# Remodelling a minibinder against ribonuclease K6

The starting design was a 65-residue helical minibinder that laid its second and third helices and its C-terminal tail across strands and loops of ribonuclease K6 from the squirrel monkey Saimiri sciureus. All structures and binding effects described here were predicted by computation, and none was measured.

Target sequence: IPKHLTKARWFEIQHIRPSPLQCNRAMNGINNYTQHCKPQNTFLHDSFQNVAAVCDLLSITCKNGYHNCHQSLKPVNMTDCRLTSGSYPQCRYSTAAQYKLFIIACEPPQKSDPPYNLVPVHLDSIL

Starting binder sequence: MLSAAERRRIIREAMRVIRATPDPHDRYEVFDDYAYAYEDAGEDALFMEFLAEFDAEFGFPDDYI

Here is the predicted structure of the unmutated complex.
């Protein structure tokens, strides 16, 4: 997690984009932090507030066996970005639109996070 | 510039270490160490081939923990 970012803020930077996008441009916001070409990333086309509300739903088991995951009630538009060539800073991606359910891991907010009961910290899976 | 045979040998060795790593979180960390080393070295063919090999066997999560 980049210096001075909370887990929830890093989740937002990586996975929240309200409008559809082109991956070559959008991935710069992630790759500039890490100075690497992230191999794959999913952007959810919804607000952070709407995605964070999924944390209030029933807890389920995550892929890693933890029990702090929550599944969305309805599909959302999203974009799957996959690296096709290059190395940082010249990262090139394919862009694929999807309309699917998602599962997120949620944790209590850190000091500078919005004062929700739980905040999203990882995108666990897409269904 | 590495030959195709050299790239295949390097990838086979990296994948062997990854497969031998029992914890899935640790496995993704080992993958990242290799991938970033190849990227930083400017070995674009090796880097992209390694990413494809890892993805085919394990798939990428959206986040690494």
């Amino acid at each position: 997690i980049p210096k001075h970012l909370t887990k929830a803020r890093w989740f937002e930077i990586q996975h929240i984009r309200p409008s559809p996008l082109q991956c070559n441009r959008a991935m710069n916001g992630i790759n500039n932090y890490t100075q690497h070409c992230k191999p794959q990333n999913t952007f959810l086309h919804d607000s952070f507030q709407n995605v964070a509300a999924v944390c209030d739903l029933l807890s389920i088991t995550c892929k890693n066996g933890y029990h702090n995951c929550h599944q969305s009630l309805k599909p959302v538009n999203m974009t799957d970005c996959r690296l096709t060539s290059g190395s940082y800073p010249q990262c090139r991606y394919s862009t694929a639109a999807q309309y699917k359910l998602f599962i997120i891991a949620c944790e209590p907010p850190q000091k500078s996070d919005p004062p929700y009961n739980l905040v999203p910290v990882h995108l666990d899976s897409i269904l | 510039m590495l030959s195709a045979a050299e790239r295949r040998r390097i990838i086979r060795e990296a994948m062997r270490v990854i497969r031998a790593t029992p914890d899935p979180h640790d496995r993704y960390e080992v993958f990242d160490d290799y991938a970033y080393a190849y990227e930083d070295a400017g070995e674009d063919a090796l880097f992209m081939e390694f990413l494809a090999e890892f993805d085919a066997e394990f798939g990428f999560p959206d986040d690494y923990i």

On binder helix 2, Glu39 hydrogen-bonded to target His36 and the backbone of target Cys37 and Tyr88, while binder Tyr36 leaned on the same histidine. Binder Phe31, Leu51 and Phe60 gathered around target Pro39. From binder helix 3, Phe47 and Met48 covered target Leu83, and Asp55 formed a salt bridge with target Arg82. In the binder's tail, Asp62 and Asp63 reached a polar patch that included target His15, Lys38 and Thr42.

## Step 1: p.His25Tyr and p.Ile65Thr

With p.His25Tyr in helix 2 and p.Ile65Thr at the C-terminus, the binder ranked about level with the start. Tyr25 kept the histidine's contact with target Asn64 and added hydrogen bonds to target His122 and Asp124, while Thr65 only grazed target Ile126. The binder also shifted, and its Asp63 lost target His15, so gains and losses may have cancelled. Neither mutation was kept.

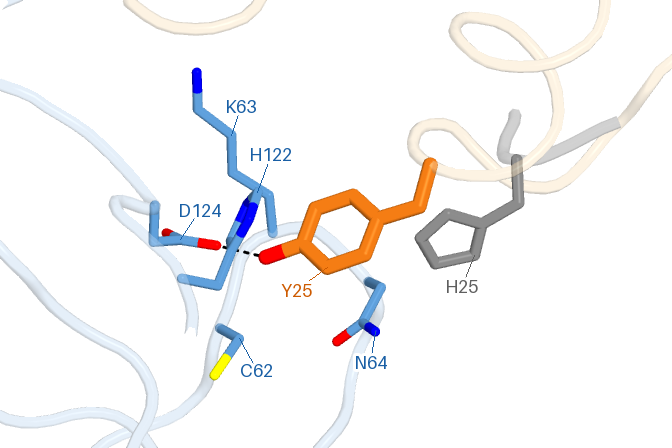
The p.His25Tyr site, with the old side chain gray, the new one orange, and target residues including Asn64, His122 and Asp124 blue. Dashes in these pictures mark polar contacts in a single prediction; some don't hold up in repeat predictions, and the text doesn't count them.

## Step 2: p.Tyr28Leu and p.Met48Asp

Pairing p.Tyr28Leu in helix 2 with p.Met48Asp in helix 3 ranked lower, and the start remained the running best. No reliable placement emerged for this binder. Its Tyr28 had made no lasting contact, but Met48 had lain along target Leu83, Thr84 and Ser85. A short, charged aspartate probably suited that strand poorly, although the mutations were not separated.

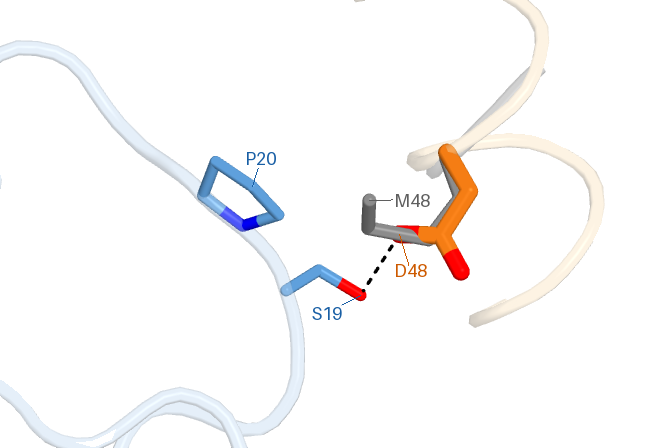
The p.Met48Asp site near target Ser19 and Pro20, with the old binder superposed on the new pose.

## Step 3: p.Asp62His

The tail mutation p.Asp62His left the ranking essentially unchanged and was dropped. Aspartate had hydrogen-bonded to target Gln40 and Thr42. Histidine retained a bond to target Thr42 and extended its packing to target Ser125 and Ile126, perhaps offsetting the lost polar contacts.

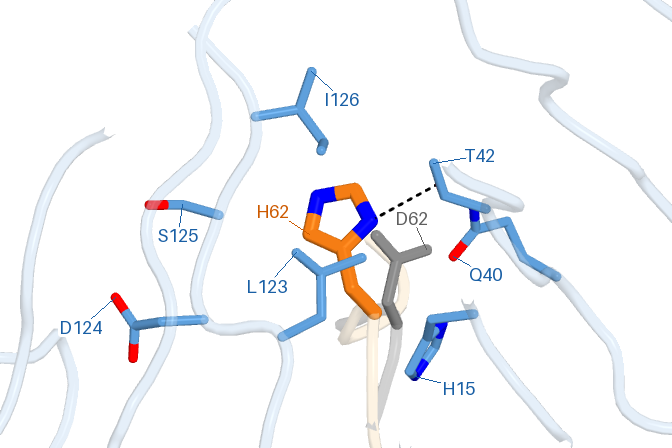
A view of p.Asp62His with target Gln40, Thr42 and Leu123 through Ile126.

## Step 4: p.Asp32Tyr

The helix 2 mutation p.Asp32Tyr ranked higher and became the running best. The aspartate had lacked a steady partner, whereas the tyrosine rested against target Pro39. Aromatic rings pack well against proline, and fuller coverage of that nonpolar ring was the likely benefit.

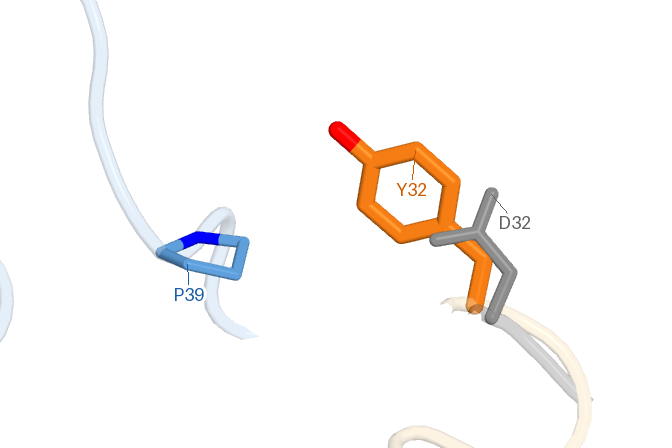
The p.Asp32Tyr site beside target Pro39.

## Step 5: p.Tyr64Leu

In the tail, p.Tyr64Leu ranked slightly higher and was carried forward. Tyrosine had merely brushed target His122. Leucine instead settled against target Trp10 and Lys38, and its backbone hydrogen-bonded to target Gln14, which lost a bond to binder Asp63. With one hydrogen bond exchanged for another, the nonpolar packing plausibly supplied the small gain.

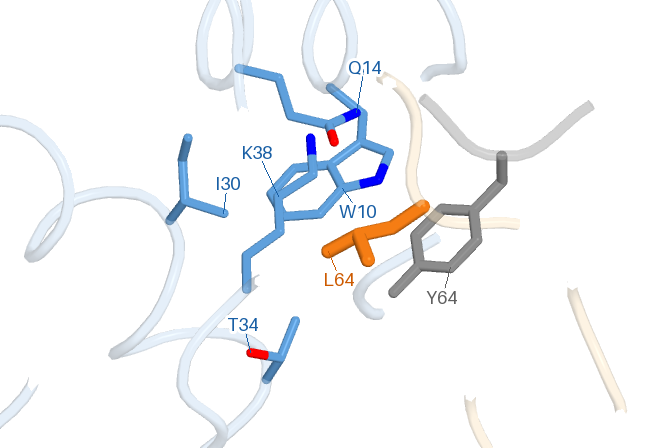
A close-up of p.Tyr64Leu with target Trp10, Gln14 and Lys38.

## Step 6: p.His25Tyr

Tried alone, p.His25Tyr ranked about the same as the running best and was not retained. Binder His25 had no stable contact in this background, and tyrosine reached target Asn64 and hydrogen-bonded to target Asp124. Binder Asp62 and Asp63 meanwhile stopped packing against target His15, which may have erased any advantage.

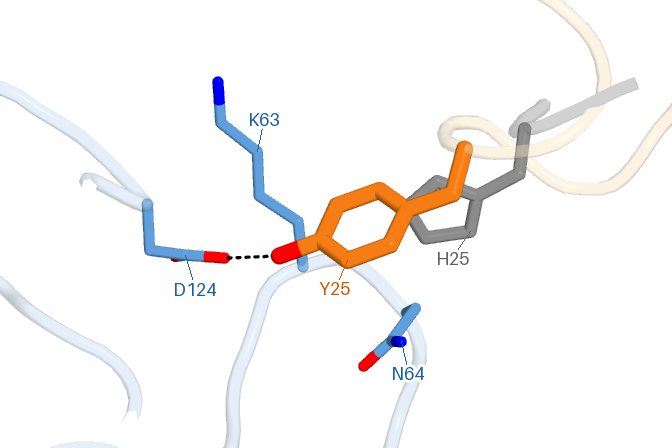
The p.His25Tyr site with target Lys63, Asn64 and Asp124.

## Step 7: p.Asp44Glu and p.Asp55Glu

Lengthening two helix 3 acids through p.Asp44Glu and p.Asp55Glu made no real difference to the ranking, so both aspartates stayed. Binder residue 44 moved its hydrogen bond from target Ser87 to the backbone of target Gly86, and Glu55 preserved the salt bridge to target Arg82. The extra reach apparently rearranged contacts without improving them.

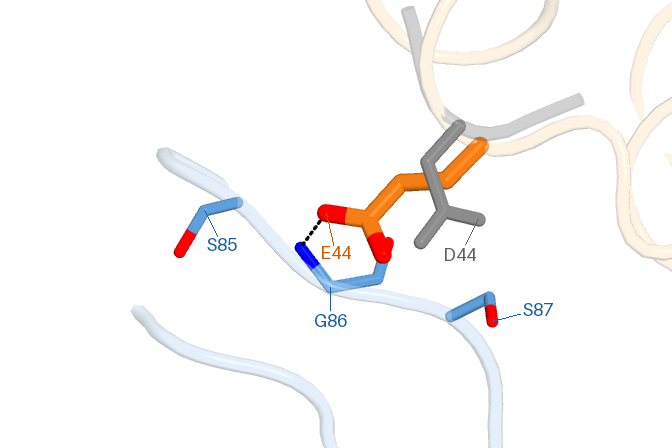
A view of p.Asp44Glu beside target Ser85, Gly86 and Ser87.

## Step 8: p.Glu39Ser

The design carrying p.Glu39Ser in helix 2 ranked far lower and was discarded. Glutamate had bridged two target loops, one bearing His36 and Cys37 and the other Ser87 and Tyr88. With serine, the binder could not be placed with confidence. A short, neutral side chain presumably could not span that gap.

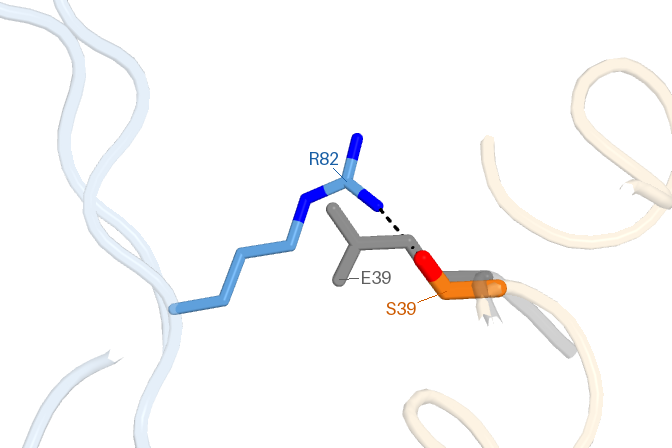
The p.Glu39Ser site and target Arg82, with the old binder overlaid on the new pose.

## Step 9: p.Tyr36Leu

One helical turn away, p.Tyr36Leu ranked far lower and was also set aside. The tyrosine had lain against target His36, and the leucine variant gave no dependable pose. That suggested a need for a flat ring against the imidazole, though there were no trustworthy new contacts to inspect.

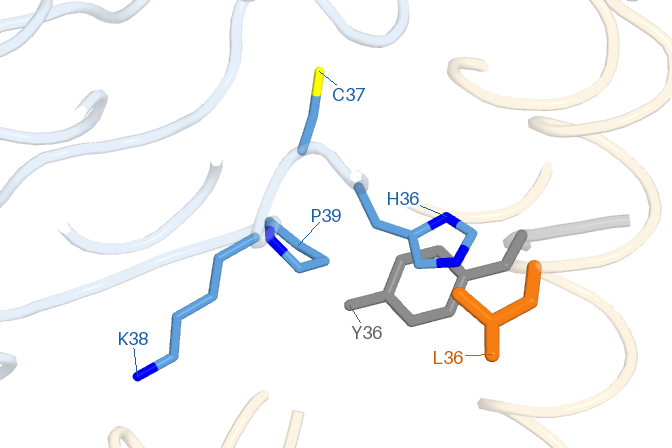
A close-up of p.Tyr36Leu with target His36 through Pro39.

## Step 10: p.Tyr36Thr

At the same position, p.Tyr36Thr ranked lower than the running best, so tyrosine stayed. Threonine still touched target His36, but binder Tyr32 came off target Pro39 and the tail's contacts rearranged. Both replacements thus pointed to a preference for the aromatic ring. The contacts did not explain why threonine cost less than leucine.

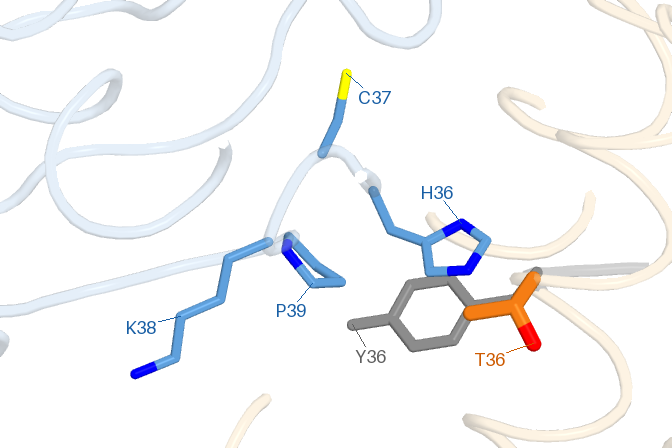
The p.Tyr36Thr site with target His36 through Pro39.

## Step 11: p.His25Tyr and p.Phe60Leu

Combining p.His25Tyr with the tail mutation p.Phe60Leu ranked far higher, and both entered the running best. Tyr25, replacing an unengaged histidine, lay against target Asn64 and His122 and hydrogen-bonded to target Asp124. Leu60 touched target Pro39 and Gln40, as phenylalanine had. New hydrogen bonds joined binder Tyr28 to target Lys63 and binder Asp40 to target His36.

Because p.His25Tyr alone had been neutral on this background, the leucine made the difference, either by itself or together with the tyrosine. Its smaller side chain may have let helix 2 seat more closely.

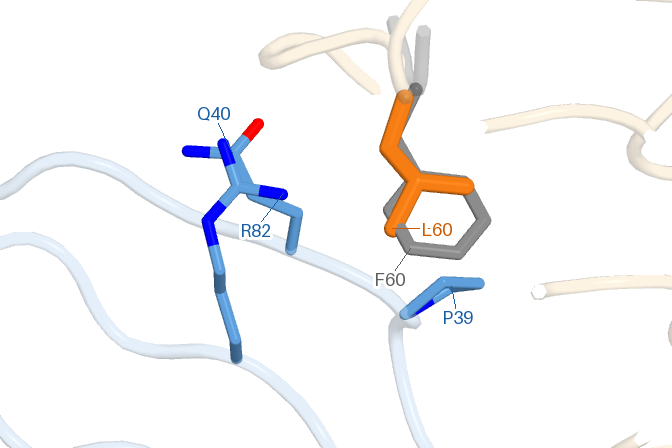
A view of p.Phe60Leu with target Pro39, Gln40 and Arg82.

## Step 12: p.Glu39Tyr

Introducing p.Glu39Tyr sent the design far lower in the ranking, and it was not kept. Where glutamate had tied target His36 to the neighbouring loop, tyrosine left the binding mode uncertain. Its bulky ring and single hydroxyl probably could not reproduce a carboxylate's hydrogen bonds.

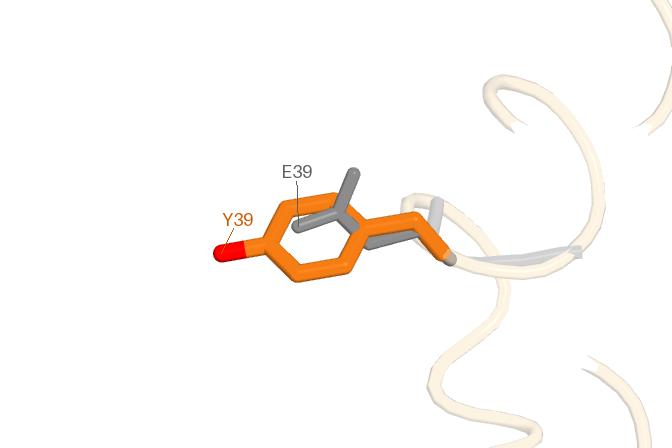
The p.Glu39Tyr site, with the old binder superposed on the new pose.

## Step 13: p.Glu39Ser and p.Asp62Tyr

Together, p.Glu39Ser and p.Asp62Tyr ranked lower, leaving the running best in place. Ser39 scarcely reached target His36 and made none of the glutamate's hydrogen bonds. Tyr62 gave up bonds to target Gln40 and Thr42 and spread along target Leu123 through Ile126. Given step 8, serine was the likelier cause, but the tyrosine's own effect was not isolated.

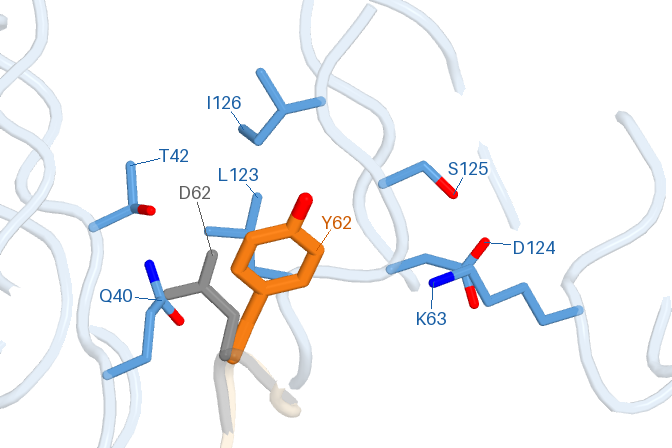
A close-up of p.Asp62Tyr with target Gln40, Thr42 and Leu123 through Ile126.

## Step 14: p.Asp23Gln and p.Leu64Trp

The loop mutations p.Asp23Gln and p.Leu64Trp ranked far lower as a pair and were dropped. Gln23 lost the aspartate's marginal contact with target Asn64. Trp64 lay against target Lys38 and Pro39, without the leucine's contacts to target Trp10 and Gln14. The binder moved, breaking the hydrogen bonds from its Tyr25 and Tyr28. Tryptophan may have been too large for the site, though a contribution from glutamine could not be excluded.

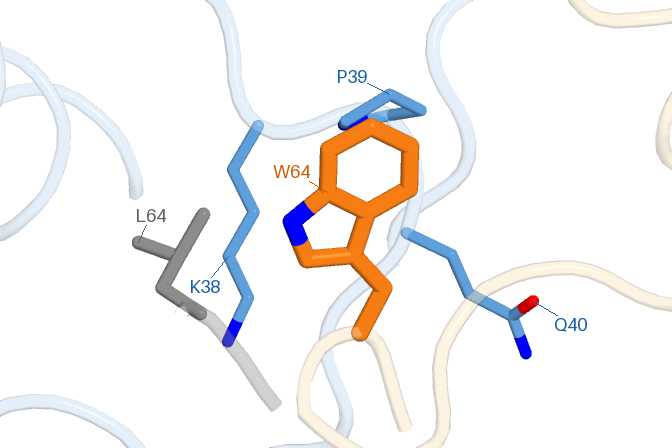
The p.Leu64Trp site with target Lys38, Pro39 and Gln40, the old binder overlaid on the new pose.

## Step 15: p.Glu39Asn

With p.Glu39Asn, the binder ranked far lower, and glutamate was retained. Asparagine only skimmed the glutamate's target partners, His36, Cys37, Ser87 and Tyr88, while binder Leu64 lost its packing against target Trp10 and Lys38. Polarity alone seemed insufficient without glutamate's length and charge.

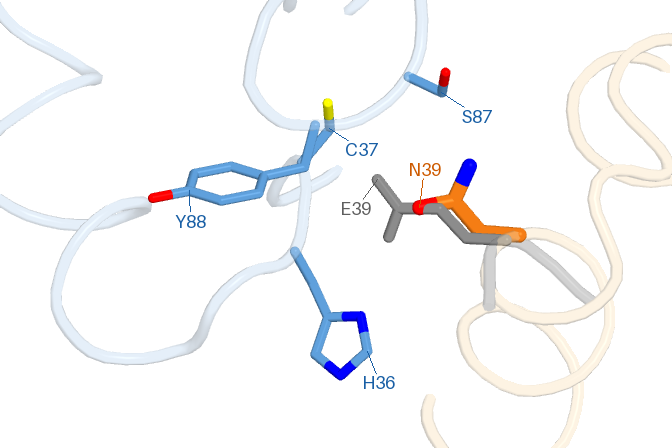
A view of p.Glu39Asn with target His36, Cys37, Ser87 and Tyr88.

## The design with p.His25Tyr, p.Asp32Tyr, p.Phe60Leu and p.Tyr64Leu

The best design overall came from step 11. It carried these four mutations, ranked far higher than the start and had a confidently predicted interface.

Final binder sequence: MLSAAERRRIIREAMRVIRATPDPYDRYEVFYDYAYAYEDAGEDALFMEFLAEFDAEFGLPDDLI

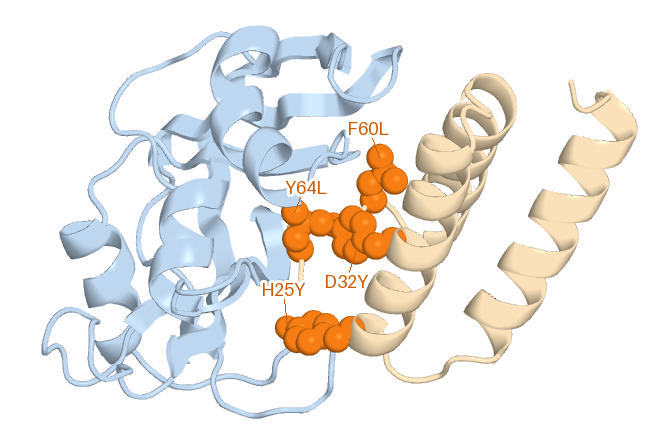
The whole final complex, with the target pale blue, the binder pale orange and side chains that differ from the start as orange spheres.

## What this target wants from a binder

The predictions most clearly favored glutamate at binder position 39, bridging two target loops, and tyrosine at binder position 36, against target His36. Around target Pro39 they favored a nonpolar collar, with binder Tyr32 and Leu60 joining the untested Phe31 and Leu51. Binder Tyr25 reached target Asp124 but was part of a gain only alongside Leu60.

In the binder's tail, leucine at 64 was mildly preferred to tyrosine, and position 62 tolerated aspartate or histidine. On helix 3, the favored design kept Met48 over target Leu83 and an acid facing target Arg82.

The predictions argued against serine, asparagine or tyrosine at binder position 39 and against leucine or threonine at 36. Aspartate at 48 and tryptophan at 64 were also suspect, though each was tried only with a second mutation. A new contact did not by itself improve predicted binding, so each is best weighed against what it disturbs elsewhere.